The target is the RNA-binding protein KhpA from Eubacteriales.

Target sequence: MSTDISELQELLLFLCRSLVLDTEAVQVKIDEQGNTVAMKVTCSPDDMGRLIGRGGRRAQAIRVLMKAKASQVDRRVVIDFVD

Starting antibody Fv, numbered sequentially along each chain: VH: DVQLQESGPSLVKPSQTLSLTCSVTGDSNKSRYISWIRKFPGNRLEYMGFVYSSGFKFYNPSLKSRISITRDTSKNQYYLDLNSVTTEDTATYYCANGSLDYWGQGTLVTVSA VL: DIVLTQSPATLSVTPGNSVSLSCRASQSVDEYLHWYQQKSHESPRLLIKYASIRESGIPSRFSGSGSGTDFTLSINSVETEDFGMYFCQQNLGLLQTFGGGTKLEIK

This is the structural model for those sequences.
């Protein structure tokens, strides 16, 4: 795993773990194709609502922050909260 | 892998409630969300909403007053209820997982007097 | 609502030729745009996720490109099994929407 992908994964883990109750259940799987890094978040089922937030607002905020970080390392990132 | 199967009536009369069941088997980690999607005659697809395994749900605002999506956790079954149907609700109804990469086979529901 | 407009509505092609299908969003969806194939009497099949990532098991002749509002699905050297409907779908927010579809048919 490259250094820039590791930095993206660490940031996403930090953000998600800050919002959930069961921090150790949070995992991020990477699927990289070309310049795009798809990052899939899993967590305890009872925590998913906390990650998504009312109206999807927390998920969108996480995506905005991750997009800004990915731009700094010339990558496209997508954040996936579904199964 | 996940397998999804829709079941329910194929004919519903106007003003009644359309009720469908999605039975889910296989990897529960790939089916924590269950979505309902319908395809109208003429190939227009409409996302209806989802329920997540914890009970968190979302409904398409265009359907919000008529739609209910629920889950029976003991049976791994998911239900779609659509109230006060009209002929415009005639469509093929699908259930799918959250990422929409696993779909049921679809069930055609005709709303006719 | 984010409206996805697909063009052309119908695309006639001789097998062996290449085609491009267009999907345009009414506002930016970033990379949260996906492509599906649906053949007669079948369920939709995910081809491309997040604009450019090919789903596992999808032939390499399928590829996707774009970001923001303009997206393209390309099929190099169309095969007879490729004929059918193609839909784009966005999931930027909770309310997901689909394009009106492009019918790929034999010329």
């Amino acid at each position: 795993m490259s250094t820039d992908i590791s930095e993206l994964q660490e940031l996403l883990l930090f953000l998600c773990r800050s919002l959930v109750l069961d921090t150790e259940a949070v995992q991020v799987k990477i699927d990289e194709q070309g310049n795009t890094v798809a990052m899939k978040v899993t967590c305890s089922p009872d925590d998913m609502g906390r990650l998504i937030g009312r109206g999807g607002r927390r998920a969108q905020a996480i995506r905005v922050l991750m997009k800004a970080k990915a731009s700094q390392v010339d990558r496209r990132v997508v954040i996936d909260f579904v199964d | 892998d996940v397998q999804l199967q829709e079941s329910g009536p194929s004919l519903v009369k106007p003003s009644q409630t359309l009720s469908l069941t999605c039975s889910v088997t296989g990897d529960s980690n790939k089916s924590r969300y269950i979505s309902w999607i319908r395809k109208f005659p003429g190939n227009r697809l409409e996302y209806m909403g989802f329920v997540y395994s914890s009970g968190f749900k979302f409904y398409n605002p265009s359907l919000k007053s008529r739609i209910s999506i629920t889950r029976d956790t003991s049976k791994n079954q998911y239900y779609l209820d659509l109230n006060s149907v009209t002929t415009e609700d005639t469509a093929t109804y699908y259930c799918a997982n959250g990422s929409l990469d696993y779909w049921g086979q679809g069930t055609l529901v005709t709303v006719s007097a | 609502d984010i409206v996805l407009t697909q063009s052309p509505a119908t695309l006639s092609v001789t097998p062996g030729n290449s085609v491009s299908l267009s999907c345009r969003a009414s506002q930016s969806v970033d990379e949260y745009l996906h492509w599906y194939q649906q053949k007669s009497h079948e369920s939709p099949r995910l081809l491309i996720k997040y604009a450019s990532i090919r789903e596992s098991g999808i032939p390499s002749r399928f590829s996707g490109s774009g970001s923001g509002t303009d997206f393209t699905l390309s099929i190099n050297s169309v095969e007879t099994e490729d004929f059918g409907m193609y839909f784009c779908q966005q999931n930027l927010g909770l309310l997901q929407t689909f394009g009106g579809g492009t019918k790929l048919e034999i010329k």

Every structure and outcome here comes from computation, and none from a binding measurement.

## Round 1: Heavy Arg32

Lysine in place of heavy Arg32 leaves computed binding about level. The hydrogen bond to the backbone of target Cys43 disappears, while the residue's own backbone still holds target Asp83, so the Cys43 link looks dispensable. The starting design remains the template, the best design so far.

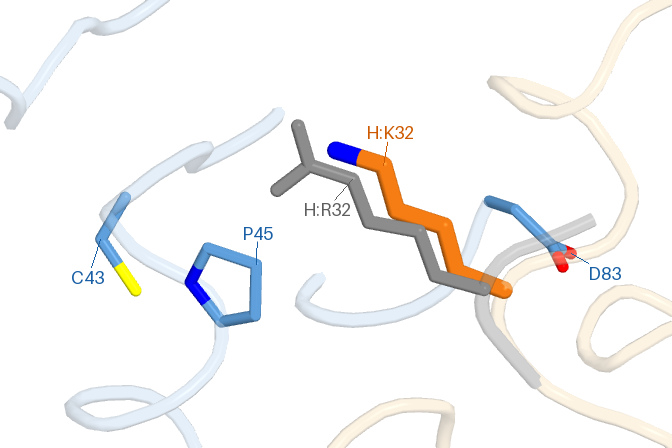
Lysine (orange) in place of heavy Arg32 (gray), with target Cys43, Pro45 and Asp83 in blue. These views use one predicted model apiece and draw its polar contacts as dashes; the description keeps to bonds found in a majority of the models.

## Round 2: Light Tyr32 and Leu92

Leucine in place of light Tyr32, with valine in place of light Leu92, brings a large predicted loss. The tyrosine lies against target Arg63 and Val78 and hydrogen-bonds to Arg63 and the Ile79 backbone, while light Leu92's backbone also bonds to Arg63. The variant cannot be placed reliably on the target, and neither swap can be blamed alone.

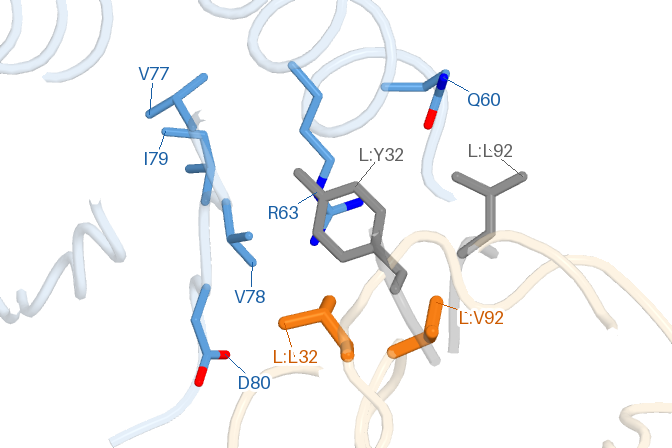
Leucine and valine in place of light Tyr32 and Leu92, near target Arg63, Val78 and Ile79.

## Round 3: Heavy Ser54 and light Tyr32

With alanine in place of heavy Ser54 and leucine in place of light Tyr32, computed binding falls steeply. The serine originally rests against target Pro45, but the new complex is too uncertain to read. Suspicion falls on the tyrosine swap shared with round 2, since leucine's side chain cannot form hydrogen bonds.

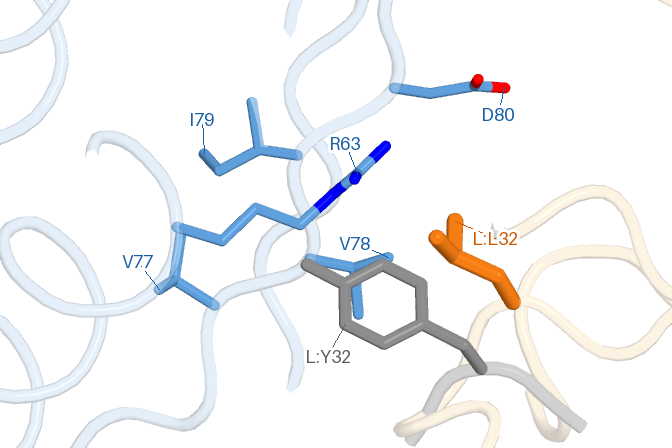
Leucine in place of light Tyr32, near target Arg63, Val78 and Ile79.

## Round 4: Light Asn91 and Leu92

Leucine in place of light Asn91 and proline in place of light Leu92 produce a large predicted loss. Asn91 only grazes target Arg63, whereas Leu92 bonds to it through the backbone. Proline might distort this loop, but no dependable bound structure emerges to separate the swaps.

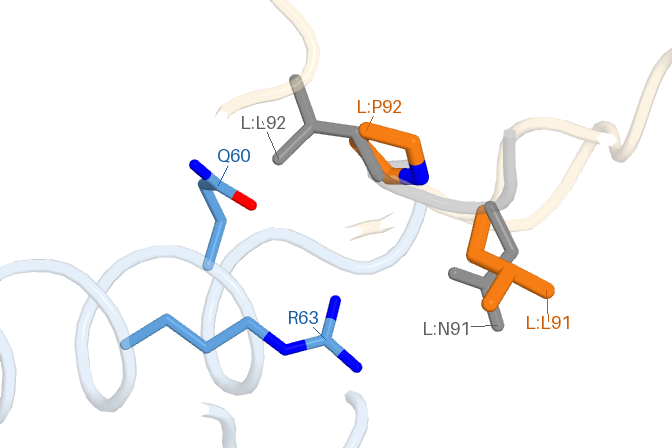
Leucine and proline in place of light Asn91 and Leu92, with target Gln60 and Arg63.

## Round 5: Heavy Lys30

Arginine in place of heavy Lys30 makes little predicted difference, and the template stands. Either positive side chain merely brushes target Asp83, which suggests a peripheral position.

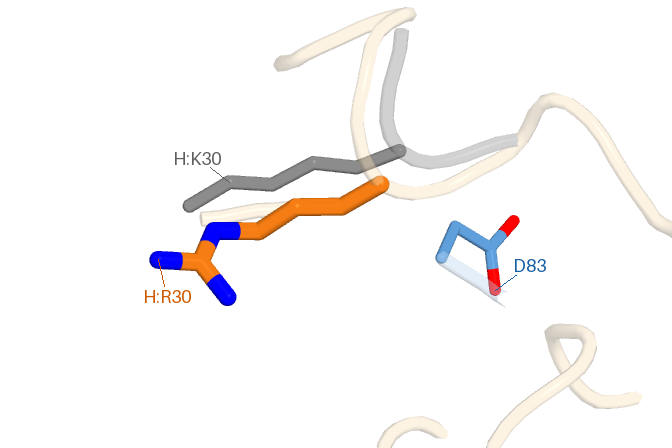
Arginine in place of heavy Lys30, with target Asp83.

## Round 6: Light Tyr50

With phenylalanine in place of light Tyr50, computed binding goes down. The ring still sits against target Val78 and Asp80, but without its hydroxyl it cannot hydrogen-bond to Asp80. That missing bond is the likely cost.

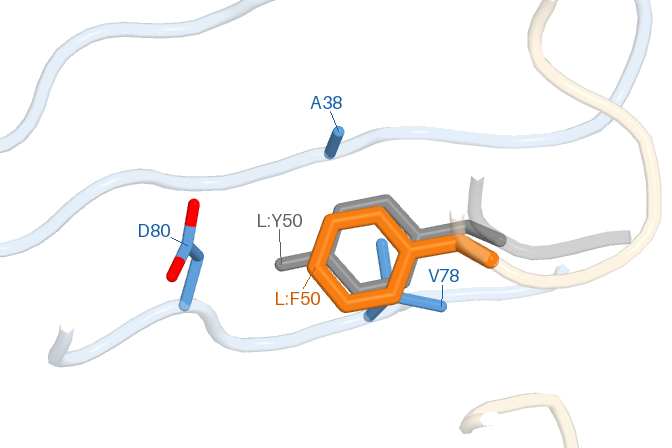
Phenylalanine in place of light Tyr50, near target Ala38, Val78 and Asp80.

## Round 7: Light Tyr32 and Leu94

Arginine in place of both light Tyr32 and light Leu94 sends computed binding far down. Leu94 normally covers target Ile52, Gly55 and Gly56, an uncharged patch poorly suited to arginine, and a positive charge at light 32 could repel target Arg63. These remain guesses, as the variant has no trustworthy placement.

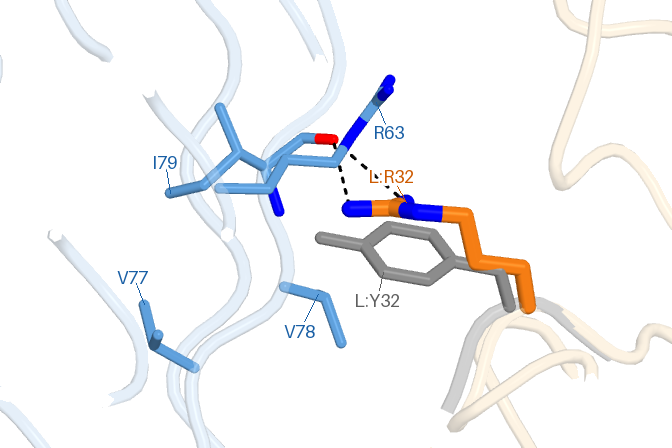
Arginine in place of light Tyr32, near target Arg63, Val78 and Ile79.

## Round 8: Heavy Ser53

Arginine in place of heavy Ser53 gives a predicted loss. Serine hardly reaches target Pro45, while arginine gains a backbone hydrogen bond to target Asp83. Its neighbors shift, however: heavy Ser31 loses its bond to Asp83, heavy Arg32 grips that residue differently, and heavy Tyr33 releases the backbone of target Phe81. The disturbance seems to outweigh the new contacts.

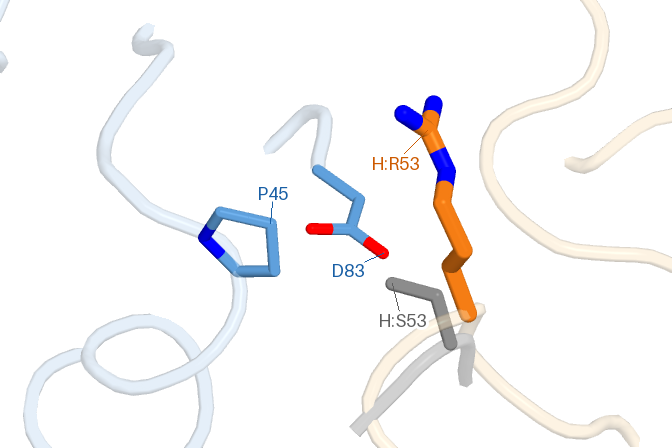
Arginine in place of heavy Ser53, with target Pro45 and Asp83.

## Round 9: Heavy Tyr33

Isoleucine in place of heavy Tyr33 lowers computed binding. It keeps contact with target Val82 but gives up Ile52 and the hydrogen bonds to Phe81 and Asp83. Heavy Ser31 and Ser99 also lose bonds to Asp83, the target's last residue, suggesting a looser hold on this end of the chain.

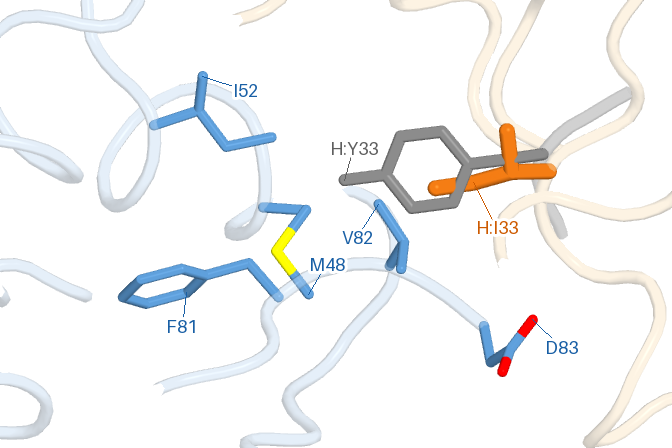
Isoleucine in place of heavy Tyr33, near target Ile52, Phe81, Val82 and Asp83.

## Round 10: Light Leu92

Phenylalanine in place of light Leu92 registers as a predicted loss. The backbone hydrogen bond to target Arg63 survives, so the contacts do not explain the drop.

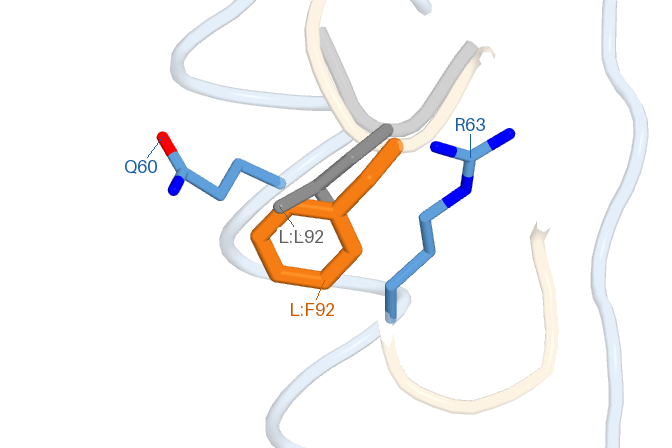
Phenylalanine in place of light Leu92, with target Gln60 and Arg63.

## Round 11: Heavy Asn97

With tyrosine in place of heavy Asn97, computed binding declines. Asparagine touches and hydrogen-bonds to target Asp83, whereas tyrosine finds no lasting contact. Heavy Ser31 and Tyr33 lose their bonds to Asp83 too, and Tyr33 its bond to target Phe81. The bulky ring may crowd the site that receives the target's tail.

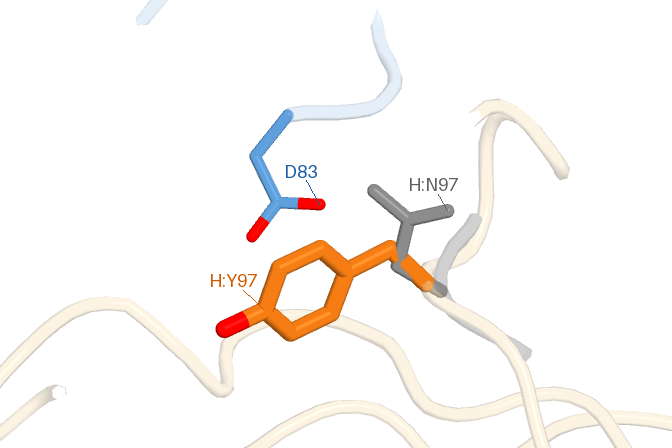
Tyrosine in place of heavy Asn97, with target Asp83.

## Round 12: Light Glu31 and Gly93

Leucine in place of light Glu31, with glutamine in place of light Gly93, yields a predicted gain, and both enter the template. Leucine forfeits a salt bridge to target Arg76 but still leans on that residue and now reaches target Val78. Light 93 only skims target Gln60, before and after. Added hydrophobic contact is a plausible cause, though neither swap is tested alone.

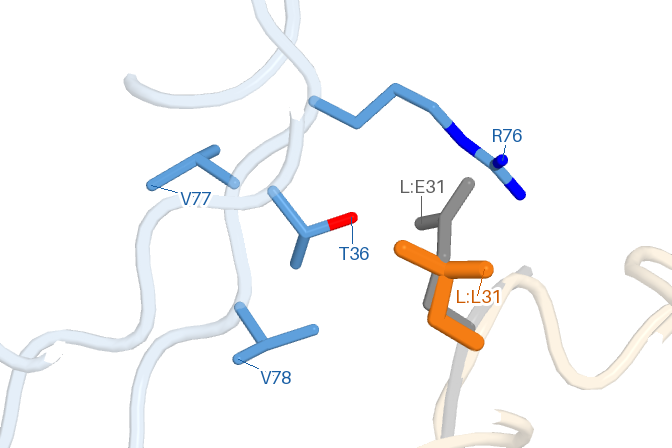
Leucine in place of light Glu31, near target Arg76 and Val78.

## Round 13: Heavy Tyr33

Histidine in place of heavy Tyr33 holds computed binding roughly steady, and the template keeps tyrosine. Histidine drops the bond to target Phe81 and settles against Asp83 instead of Val82. Unlike isoleucine on the earlier template, it preserves the backbone hydrogen bond to Asp83. A flat ring may support that bond, which appears to matter more than the Phe81 link.

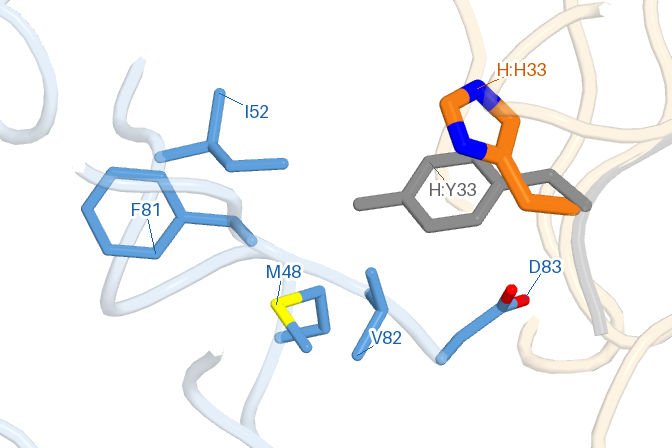
Histidine in place of heavy Tyr33, near target Phe81, Val82 and Asp83.

## Round 14: Heavy Arg32 and light Tyr32

Serine in place of heavy Arg32 and asparagine in place of light Tyr32 cause a large predicted loss. Both positions lose their hydrogen bonds, leaving only glancing contact with target Asp83 and Val78, respectively. A new salt bridge from light Lys49 to target Asp31 apparently cannot compensate. Either shortened side chain could contribute to the fall.

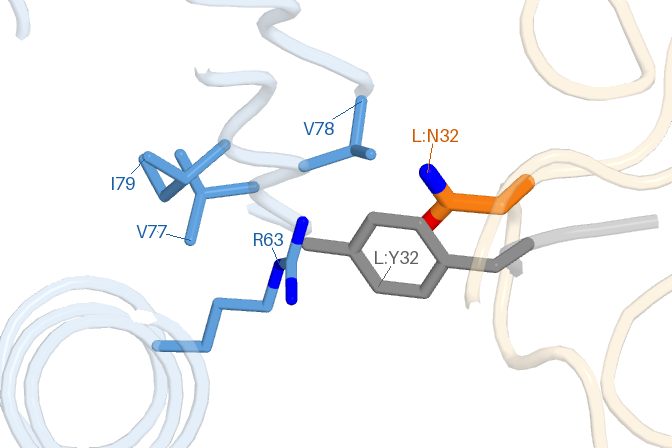
Asparagine in place of light Tyr32, near target Arg63, Val78 and Ile79.

## Round 15: Heavy Ser53

With valine in place of heavy Ser53, computed binding goes up, and the swap joins the template. Valine nestles against target Pro45, which serine scarcely meets, although heavy Arg32 loses its bond to target Cys43. A compact hydrophobic group probably suits the proline ring without the wider disruption seen with arginine.

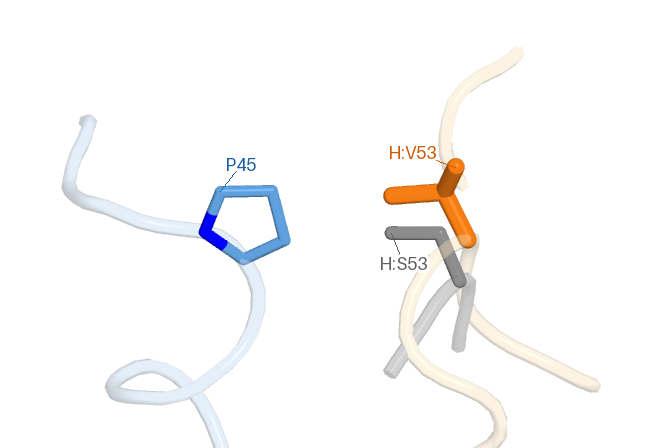
Valine in place of heavy Ser53, with target Pro45.

## Round 16: Light Ile53

Tryptophan in place of light Ile53 brings a predicted gain and is carried forward. Isoleucine contacts only target Gln33, while the broad indole ring also spreads over target Asp31, Glu32, Thr36 and Ala38. Light Tyr50 now reaches Ala38 as well. Fuller coverage of these strands likely explains the improvement.

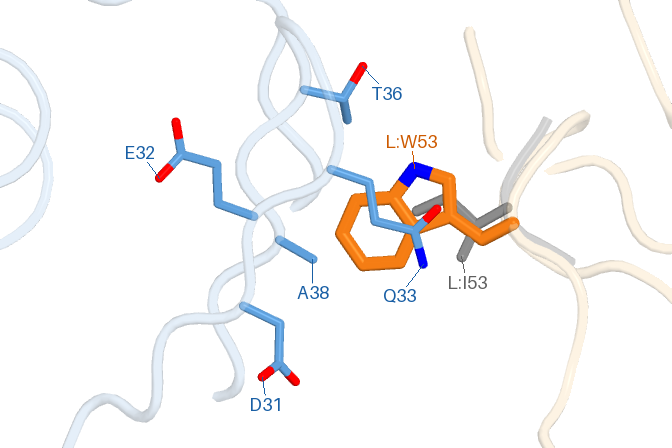
Tryptophan in place of light Ile53, with target Asp31, Glu32, Gln33, Thr36 and Ala38.

## Round 17: Light Leu92

On the current template, phenylalanine in place of light Leu92 leaves computed binding essentially unchanged, so leucine stays. The backbone bond to target Arg63 again persists, and the contacts do not reveal why the swap fares differently than in round 10.

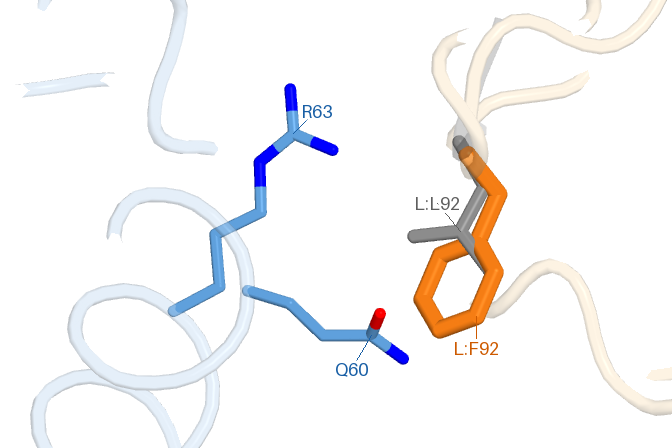
Phenylalanine in place of light Leu92, with target Gln60 and Arg63.

## What KhpA wants from a binder

The best design is the round 16 template, a large predicted gain over the start. It carries heavy Val53 and light Leu31, Trp53 and Gln93.

Final sequence: VH: DVQLQESGPSLVKPSQTLSLTCSVTGDSNKSRYISWIRKFPGNRLEYMGFVYVSGFKFYNPSLKSRISITRDTSKNQYYLDLNSVTTEDTATYYCANGSLDYWGQGTLVTVSA VL: DIVLTQSPATLSVTPGNSVSLSCRASQSVDLYLHWYQQKSHESPRLLIKYASWRESGIPSRFSGSGSGTDFTLSINSVETEDFGMYFCQQNLQLLQTFGGGTKLEIK

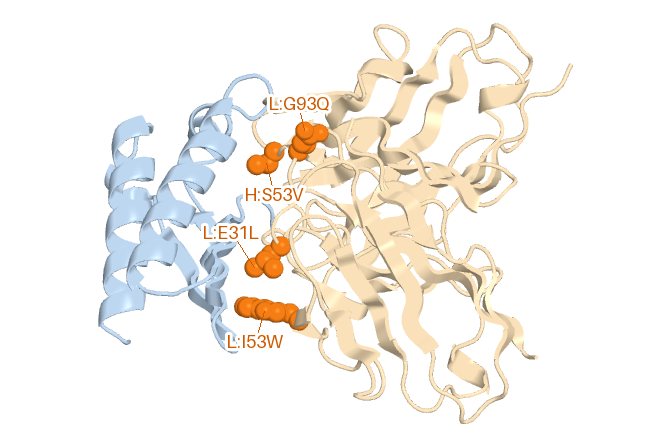
The final complex, with the target pale blue, the binder pale orange and side chains that differ from the start as orange spheres.

On the heavy chain, the predictions favor a cradle of backbone hydrogen bonds around target Asp83, supplied by Ser31, Arg32, Tyr33, Gly98 and Ser99. Lysine is tolerated at heavy 32 and histidine at heavy 33. Nearby, small hydrophobic Val53 suits target Pro45, while aromatic heavy Tyr52 and Phe56 cover the target's helical surface from Pro45 to Ile52.

On the light chain, they favor broad coverage of the target's strands: tryptophan at 53, tyrosine with its hydroxyl at 50, and leucine at 31, tested only alongside glutamine at 93. Light Asp30 pairs with target Lys67 and Arg76, and light Leu94 covers the patch around target Ile52. Light Tyr32, spanning target Arg63, Val78 and Ile79, looks worth keeping: every design that replaces it suffers a large predicted loss, though each also carries a second swap.

The predictions disfavor arginine at heavy 53, isoleucine at heavy 33 and tyrosine at heavy 97, all of which unsettle the Asp83 cradle. They also argue against combining leucine at light 91 with proline at light 92, and show no benefit from phenylalanine at light 92, where it is the backbone that holds target Arg63.